# Shaping a minibinder for a Desulfovibrionales nucleotidyltransferase domain

The target is a nucleotidyltransferase domain-containing protein from Desulfovibrionales.

Target sequence: MDTQEALALARDYVYRVKQILDYDSAYLFGSYAAGHQDQYSDVDIGIIVSETDENYLNLMKNLYRIRRELDVRIEPHLYIQGHDPLDFAEYVVKSGIRL

The starting minibinder, 94 residues long: QREREQPRIWKEERKLRELKEELDKVDPGDEPLKRFAKLLRSEIKEVKPKIKAIERRIRRRRNRDEDLKEAALDIKDLLEFLVRMVRRLKRHQR

A model of the two together, with the target as the first chain:
Amino acid sequence: MDTQEALALARDYVYRVKQILDYDSAYLFGSYAAGHQDQYSDVDIGIIVSETDENYLNLMKNLYRIRRELDVRIEPHLYIQGHDPLDFAEYVVKSGIRL
Amino acid sequence: QREREQPRIWKEERKLRELKEELDKVDPGDEPLKRFAKLLRSEIKEVKPKIKAIERRIRRRRNRDEDLKEAALDIKDLLEFLVRMVRRLKRHQR
Repeated sequence: MDTQEALALARDYVYRVKQILDYDSAYLFGSYAAGHQDQYSDVDIGIIVSETDENYLNLMKNLYRIRRELDVRIEPHLYIQGHDPLDFAEYVVKSGIRL
Repeated sequence: QREREQPRIWKEERKLRELKEELDKVDPGDEPLKRFAKLLRSEIKEVKPKIKAIERRIRRRRNRDEDLKEAALDIKDLLEFLVRMVRRLKRHQR
């Protein structure tokens, strides 16, 4: 799968996520965004949410359900204000392709 | 047979137990990783009763097969998420 195919898949994924989560922004990042992917690479999708009253574990359950229904090569990353202990959202925004 | 149902639920419980043990070996050290490890421990505690509830439903056969399949898939999704998060924490430990 090349970067254009990964972008199409990622856009389909975040469209489906938008039906259940009002996220601020989403990015394709990692190896597919950099063009260094191989057959074992995950499709890394970062989803940024400013604030939510929903339980984090429940949100990740739903993100993994959509992943399972669409393509298990997808790796969803959810970043909520106050729940980014590794400051990874900055990396995703800086290095990713906006979806 | 009874064996096919028990190994399935037993595998999920074993996976969660192994994940907790793996997390207990992590030395979080600093504040970002310490908070992340605490969050993961809390999430594991929330999943355990969900597994037990499904086990009781299967044993009693109180729900429709479709409802039980969906509940089992929810648990698989949560476990896969937790496994990947613990792996991420371990990579950042260094």

The target's site includes a helical face where Tyr56, Leu57, Met60 and Tyr64 lie beside the positively charged Lys61, Arg65, Arg67 and Arg68. Nearby are its acidic Asp42 and Glu75, and a loop carrying Pro85 and Leu86. The binder meets this surface with helices 2 and 3.

Each step mutates the running best and is compared with it. All structures and outcomes here are computed, not measured.

## Helix 3 and the target's helical face

What does E70R, a charge reversal on helix 3, do?

It is predicted to improve binding and becomes the running best. The binder's Glu70 only grazes the target's Arg65, and Arg70 finds no lasting partner, while the binder's Glu43 gains contact with the target's Tyr56. These contacts do not clearly explain the gain.

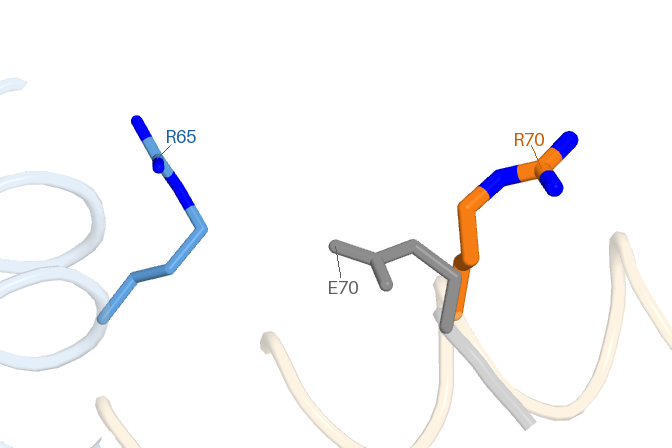
E70R is shown near the target's Arg65, with the old side chain gray, the new one orange and target residues blue. Dashes in these pictures mark polar contacts in a single prediction; only those that persist from model to model count as bonds in the text.

What happens when D77E lengthens an acid on the same helix?

Predicted binding is greatly reduced, so Asp77 stays. That aspartate lies against the target's Tyr64 and Arg65 and forms a salt bridge with Arg68; with glutamate, the binder cannot be placed reliably. Since the charge is the same, the position probably depends on the shorter reach.

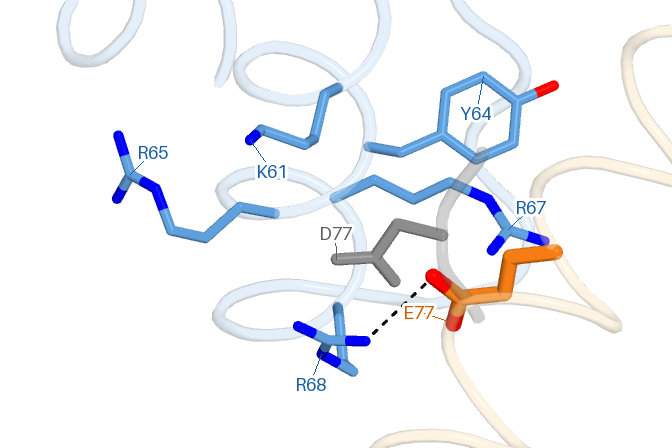
D77E is shown with the target's Lys61, Tyr64, Arg65, Arg67 and Arg68.

How does the helix 3 pair L78F/E80Q fare?

It comes out far behind in the prediction and is dropped. Beforehand, Leu78 rests on the target's Leu57 and Lys61, while Glu80 touches the target's Tyr64 and pairs with its Arg67. The variant has no dependable docked structure. A bulkier ring or a lost charge could be responsible, and this step cannot separate them.

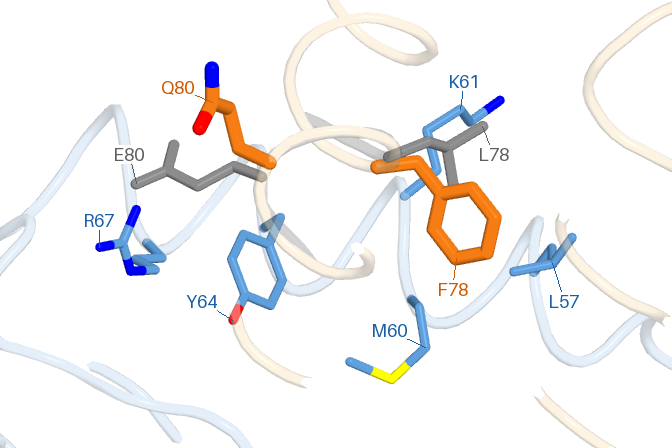
L78F/E80Q is laid onto the earlier design's pose beside the target's Leu57, Met60, Lys61, Tyr64 and Arg67.

What about L78Q/R88N, which puts two amides on helix 3?

The pair is predicted to impair binding severely and is not kept. The binder's Leu78 had covered the target's Leu57 and Lys61, and its Arg88 had hydrogen-bonded to the target's His77. Now the whole placement is uncertain. Losing a nonpolar side chain at position 78 is a plausible cause, though neither mutation is tested alone.

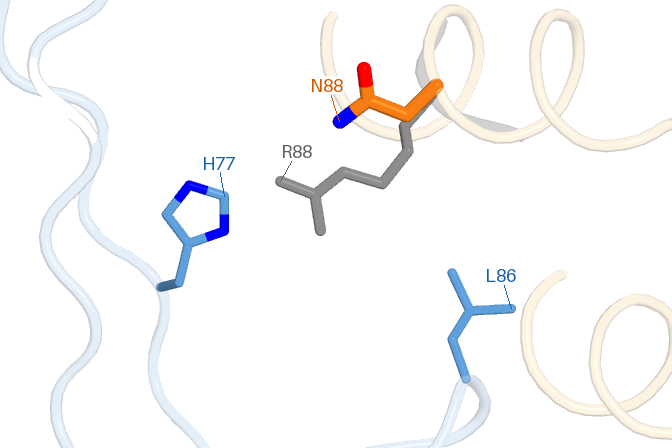
R88N is overlaid on the earlier design's pose near the target's His77 and Leu86.

## Helix 2 and the target's loops

What follows when L39Q makes a helix 2 position polar?

Predicted binding falls sharply, and Leu39 is retained. The leucine sits against the target's Pro85, whereas the glutamine variant yields no trustworthy arrangement. Proline's ring offers a nonpolar surface, which probably suits leucine better than an amide.

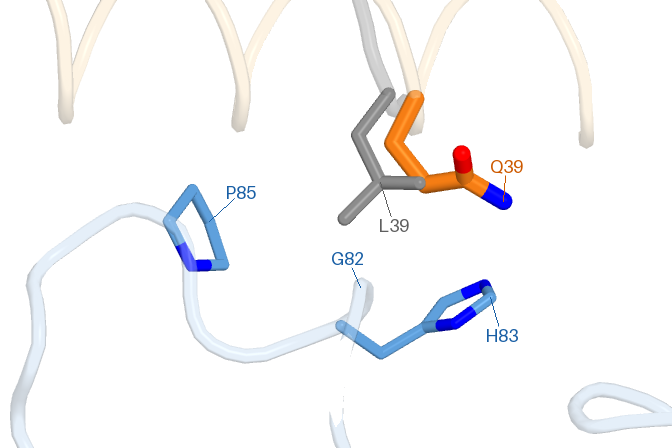
L39Q is laid onto the earlier design's pose with the target's Gly82, His83 and Pro85.

And when E46L makes another helix 2 position nonpolar?

The variant lands far behind in the prediction and is discarded. The binder's Glu46 hydrogen-bonds to the target's Asn55 and leans on its Leu57. Leucine keeps the packing but cannot make the hydrogen bond, which suggests that the polar contact matters.

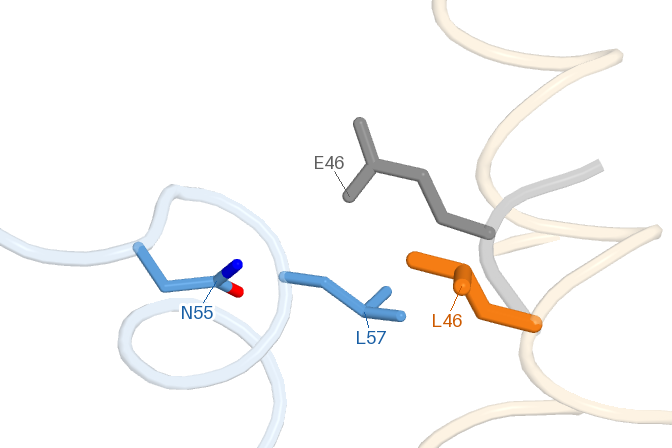
E46L is shown with the target's Asn55 and Leu57.

## Around the target's Tyr56

What does L73D/F81H do on helix 3?

Predicted binding is improved, and both mutations join the running best. Asp73 touches the target's Arg68 as leucine did, now bringing an opposite charge. His81 keeps phenylalanine's contacts with the target's Tyr56, Met60 and Tyr64, gives up Leu57 and adds a hydrogen bond to Tyr56.

Elsewhere, the binder's Asp74 switches its salt bridge from the target's Lys61 to Arg65. The binder's Arg70 and Phe36 gain contact with the target's Arg65 and Phe88, respectively, while its Leu78 and Glu80 leave the target's Leu57 and Tyr64. Both the added acid and the polar ring could help, but neither can be credited alone.

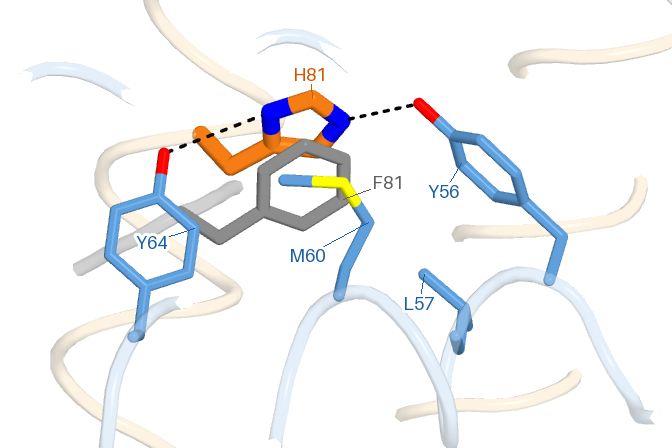
F81H is shown among the target's Tyr56, Leu57, Met60 and Tyr64.

How does E43F/R84P, with mutations on helices 2 and 3, compare?

It is predicted to impair binding greatly, leaving the running best as it was. The binder's Glu43 had lain against the target's Tyr56 and Leu57, and its Arg84 had formed salt bridges with the target's Asp42 and Glu75. No convincing complex emerges for the variant. Proline removes the charge and tends to break helices, although the new phenylalanine may also contribute.

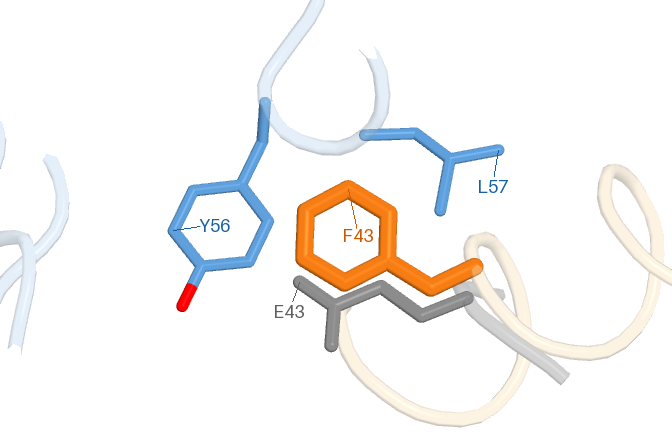
E43F is shown beside the target's Tyr56 and Leu57.

## The flanks of the interface

What is the effect of R70Y on helix 3?

Predicted binding is essentially unchanged, and Arg70 stays. Tyrosine still touches the target's Arg65 and removes a close pairing of positive charges, but the binder's Glu80 now approaches the target's similarly charged Glu75. These effects may offset each other.

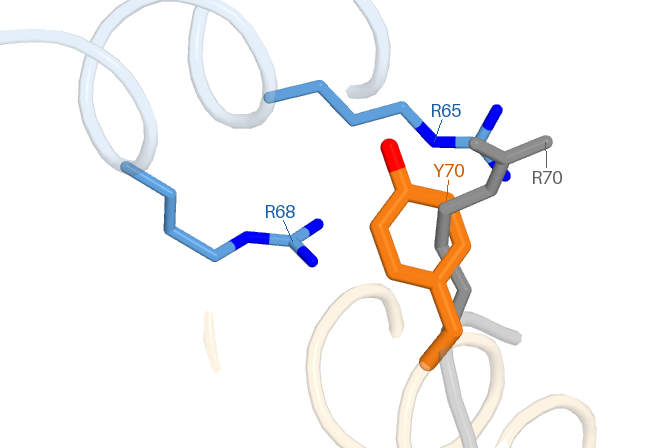
R70Y is shown with the target's Arg65 and Arg68.

What if R88A trims a side chain late in helix 3?

The prediction is about level, and the mutation is not carried forward. Here the binder's Arg88 rests on the target's Phe88, which alanine hardly reaches. The binder's Asp77 also loses a salt bridge to the target's Arg67. A long side chain at position 88 appears dispensable.

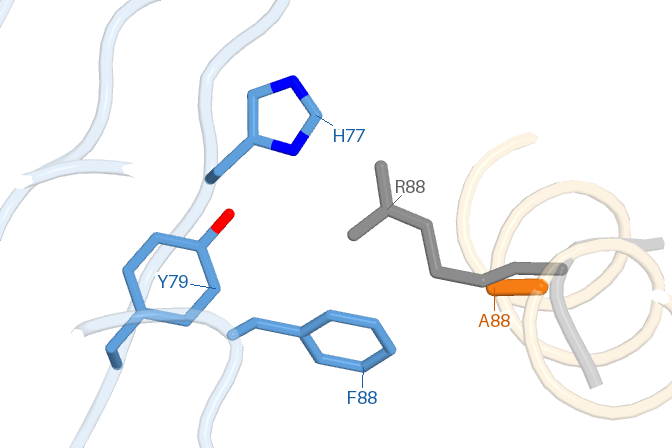
R88A is shown near the target's His77, Tyr79 and Phe88.

What comes of L33V on helix 2?

It makes little difference to predicted binding, so Leu33 remains. Leucine packs against the target's Leu86, while the shorter valine only brushes it, and the binder's His92 loses contact with the target's Phe88. These contacts seem to contribute little.

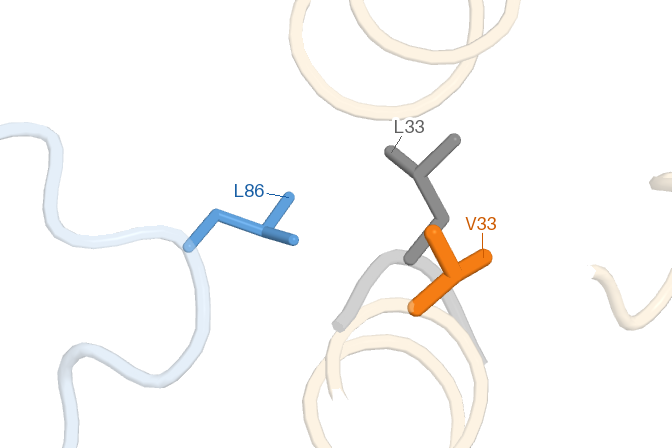
L33V is shown beside the target's Leu86.

How does E46Q, an acid-to-amide swap on helix 2, perform?

It roughly ties with the running best in the prediction, and Glu46 is kept. Glutamine preserves both the hydrogen bond to the target's Asn55 and the contact with its Leu57. Taken with E46L, this suggests that hydrogen bonding matters more here than charge.

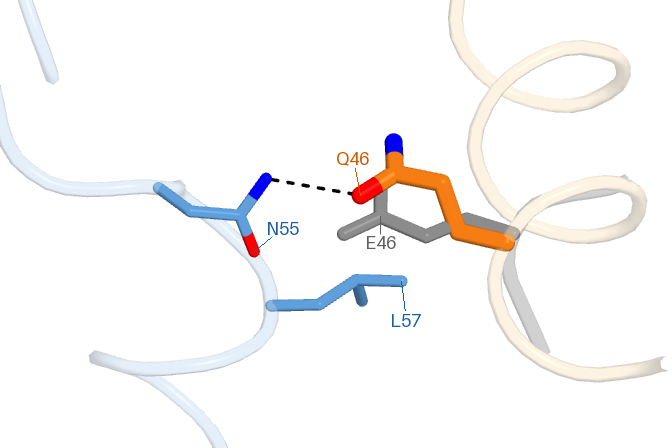
E46Q is shown with the target's Asn55 and Leu57.

## Helix 3 across the target's helices and strands

What does E80H bring to helix 3?

It comes out ahead in the prediction and enters the running best. By now the binder's Glu80 only skims the target's Arg67, whereas His80 settles against the target's Tyr64 and Glu75 and hydrogen-bonds to the latter. These gains apparently outweigh the loss of the binder's Asp77 salt bridge to target Arg67, its Leu78 contact with target Met60 and its His81 hydrogen bond to target Tyr56.

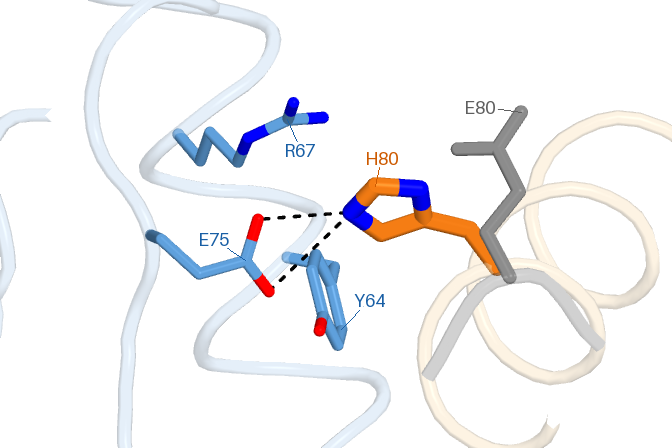
E80H is shown with the target's Tyr64, Arg67 and Glu75.

What happens when L78A shortens a nearby side chain?

Predicted binding is much reduced, and Leu78 stays. The leucine lies along the target's Lys61; with alanine, the binder's position becomes uncertain. Every variant that replaces Leu78 does poorly, and this one isolates the position. Its nonpolar bulk may support the interface or the binder's own fold.

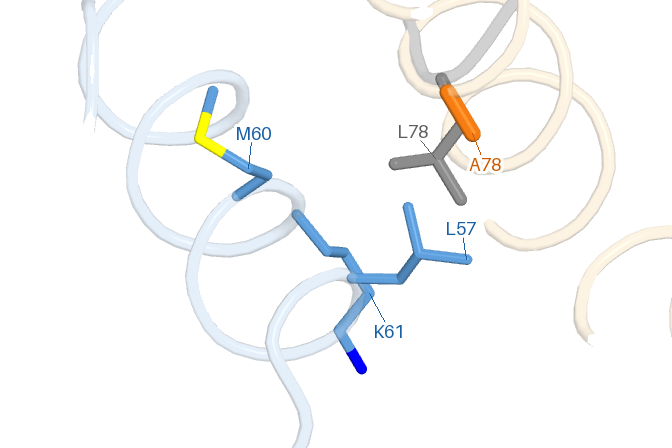
L78A is shown near the target's Leu57, Met60 and Lys61.

Where does the helix 3 pair R70Y/H81L lead?

It falls far behind in the prediction and is set aside. Tyr70 lacks arginine's steady contact with the target's Arg65, and Leu81 keeps histidine's contacts with the target's Met60 and Tyr64 but loses Tyr56. The binder shifts: its Arg84 gains hydrogen bonds to the target's Tyr64, His77 and Pro76 backbone, while its Arg35, Phe36 and Leu39 leave the target's Pro85. R70Y alone was neutral, albeit in an earlier design, so H81L is the likelier cause.

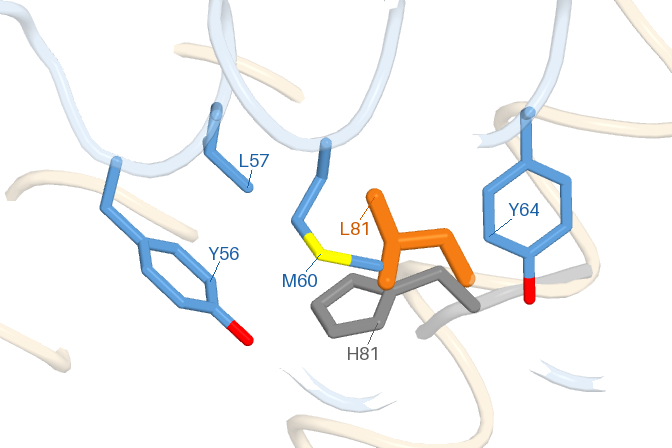
H81L is shown among the target's Tyr56, Leu57, Met60 and Tyr64.

What does R88M do late in helix 3?

Predicted binding stays about the same, and the running best keeps Arg88. Methionine trades arginine's hydrogen bond to the target's His77 for packing against its Phe88. As with alanine, the position appears tolerant.

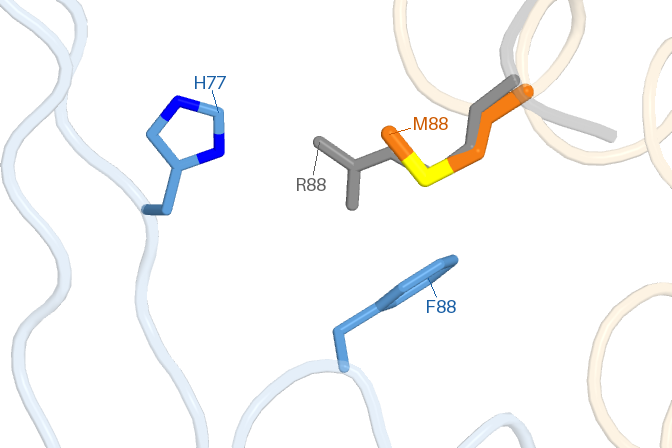
R88M is shown with the target's His77 and Phe88.

## The whole interface

The best design overall carries E70R/L73D/E80H/F81H. It comes out far ahead of the start in the prediction, with a confidently modelled interface.

Final sequence: QREREQPRIWKEERKLRELKEELDKVDPGDEPLKRFAKLLRSEIKEVKPKIKAIERRIRRRRNRDEDLKRAADDIKDLLHHLVRMVRRLKRHQR

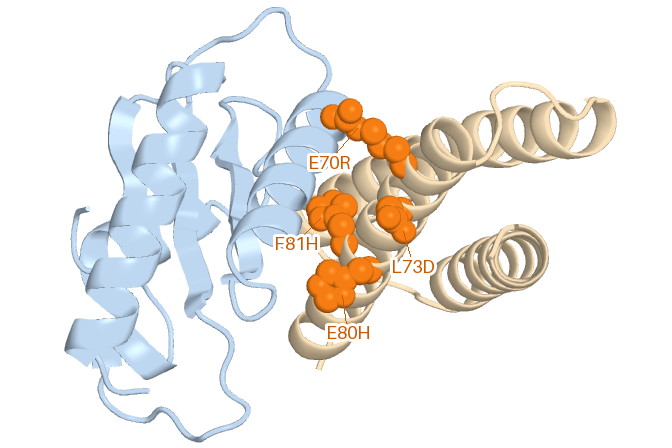
The final complex is shown with the target pale blue, the binder pale orange and side chains that differ from the start as orange spheres.

What does this target want from a binder?

On helix 3, the predictions favor acids facing the target's arginines, especially the short Asp77, with Asp74 alongside. They favor leucine at 78 and a hydrogen-bonding histidine at 80, beside the target's Tyr64 and Glu75. Position 81 seems to need a ring that reaches the target's Tyr56, though histidine's advantage there is seen only together with Asp73. The binder's Arg84 complements the target's Asp42 and Glu75.

On helix 2, they favor nonpolar Leu39 against the target's Pro85, and glutamate or glutamine at 46 to reach the target's Asn55. Binder positions 33 and 88 allow some variation, and 70 accepts arginine or, as a lone change, tyrosine.

The predictions argue against lengthening Asp77, shrinking Leu78, making Leu39 polar or removing the hydrogen bond at 46. On the weaker evidence of paired mutations, they also disfavor phenylalanine or glutamine at 78, leucine at 81 and proline at 84.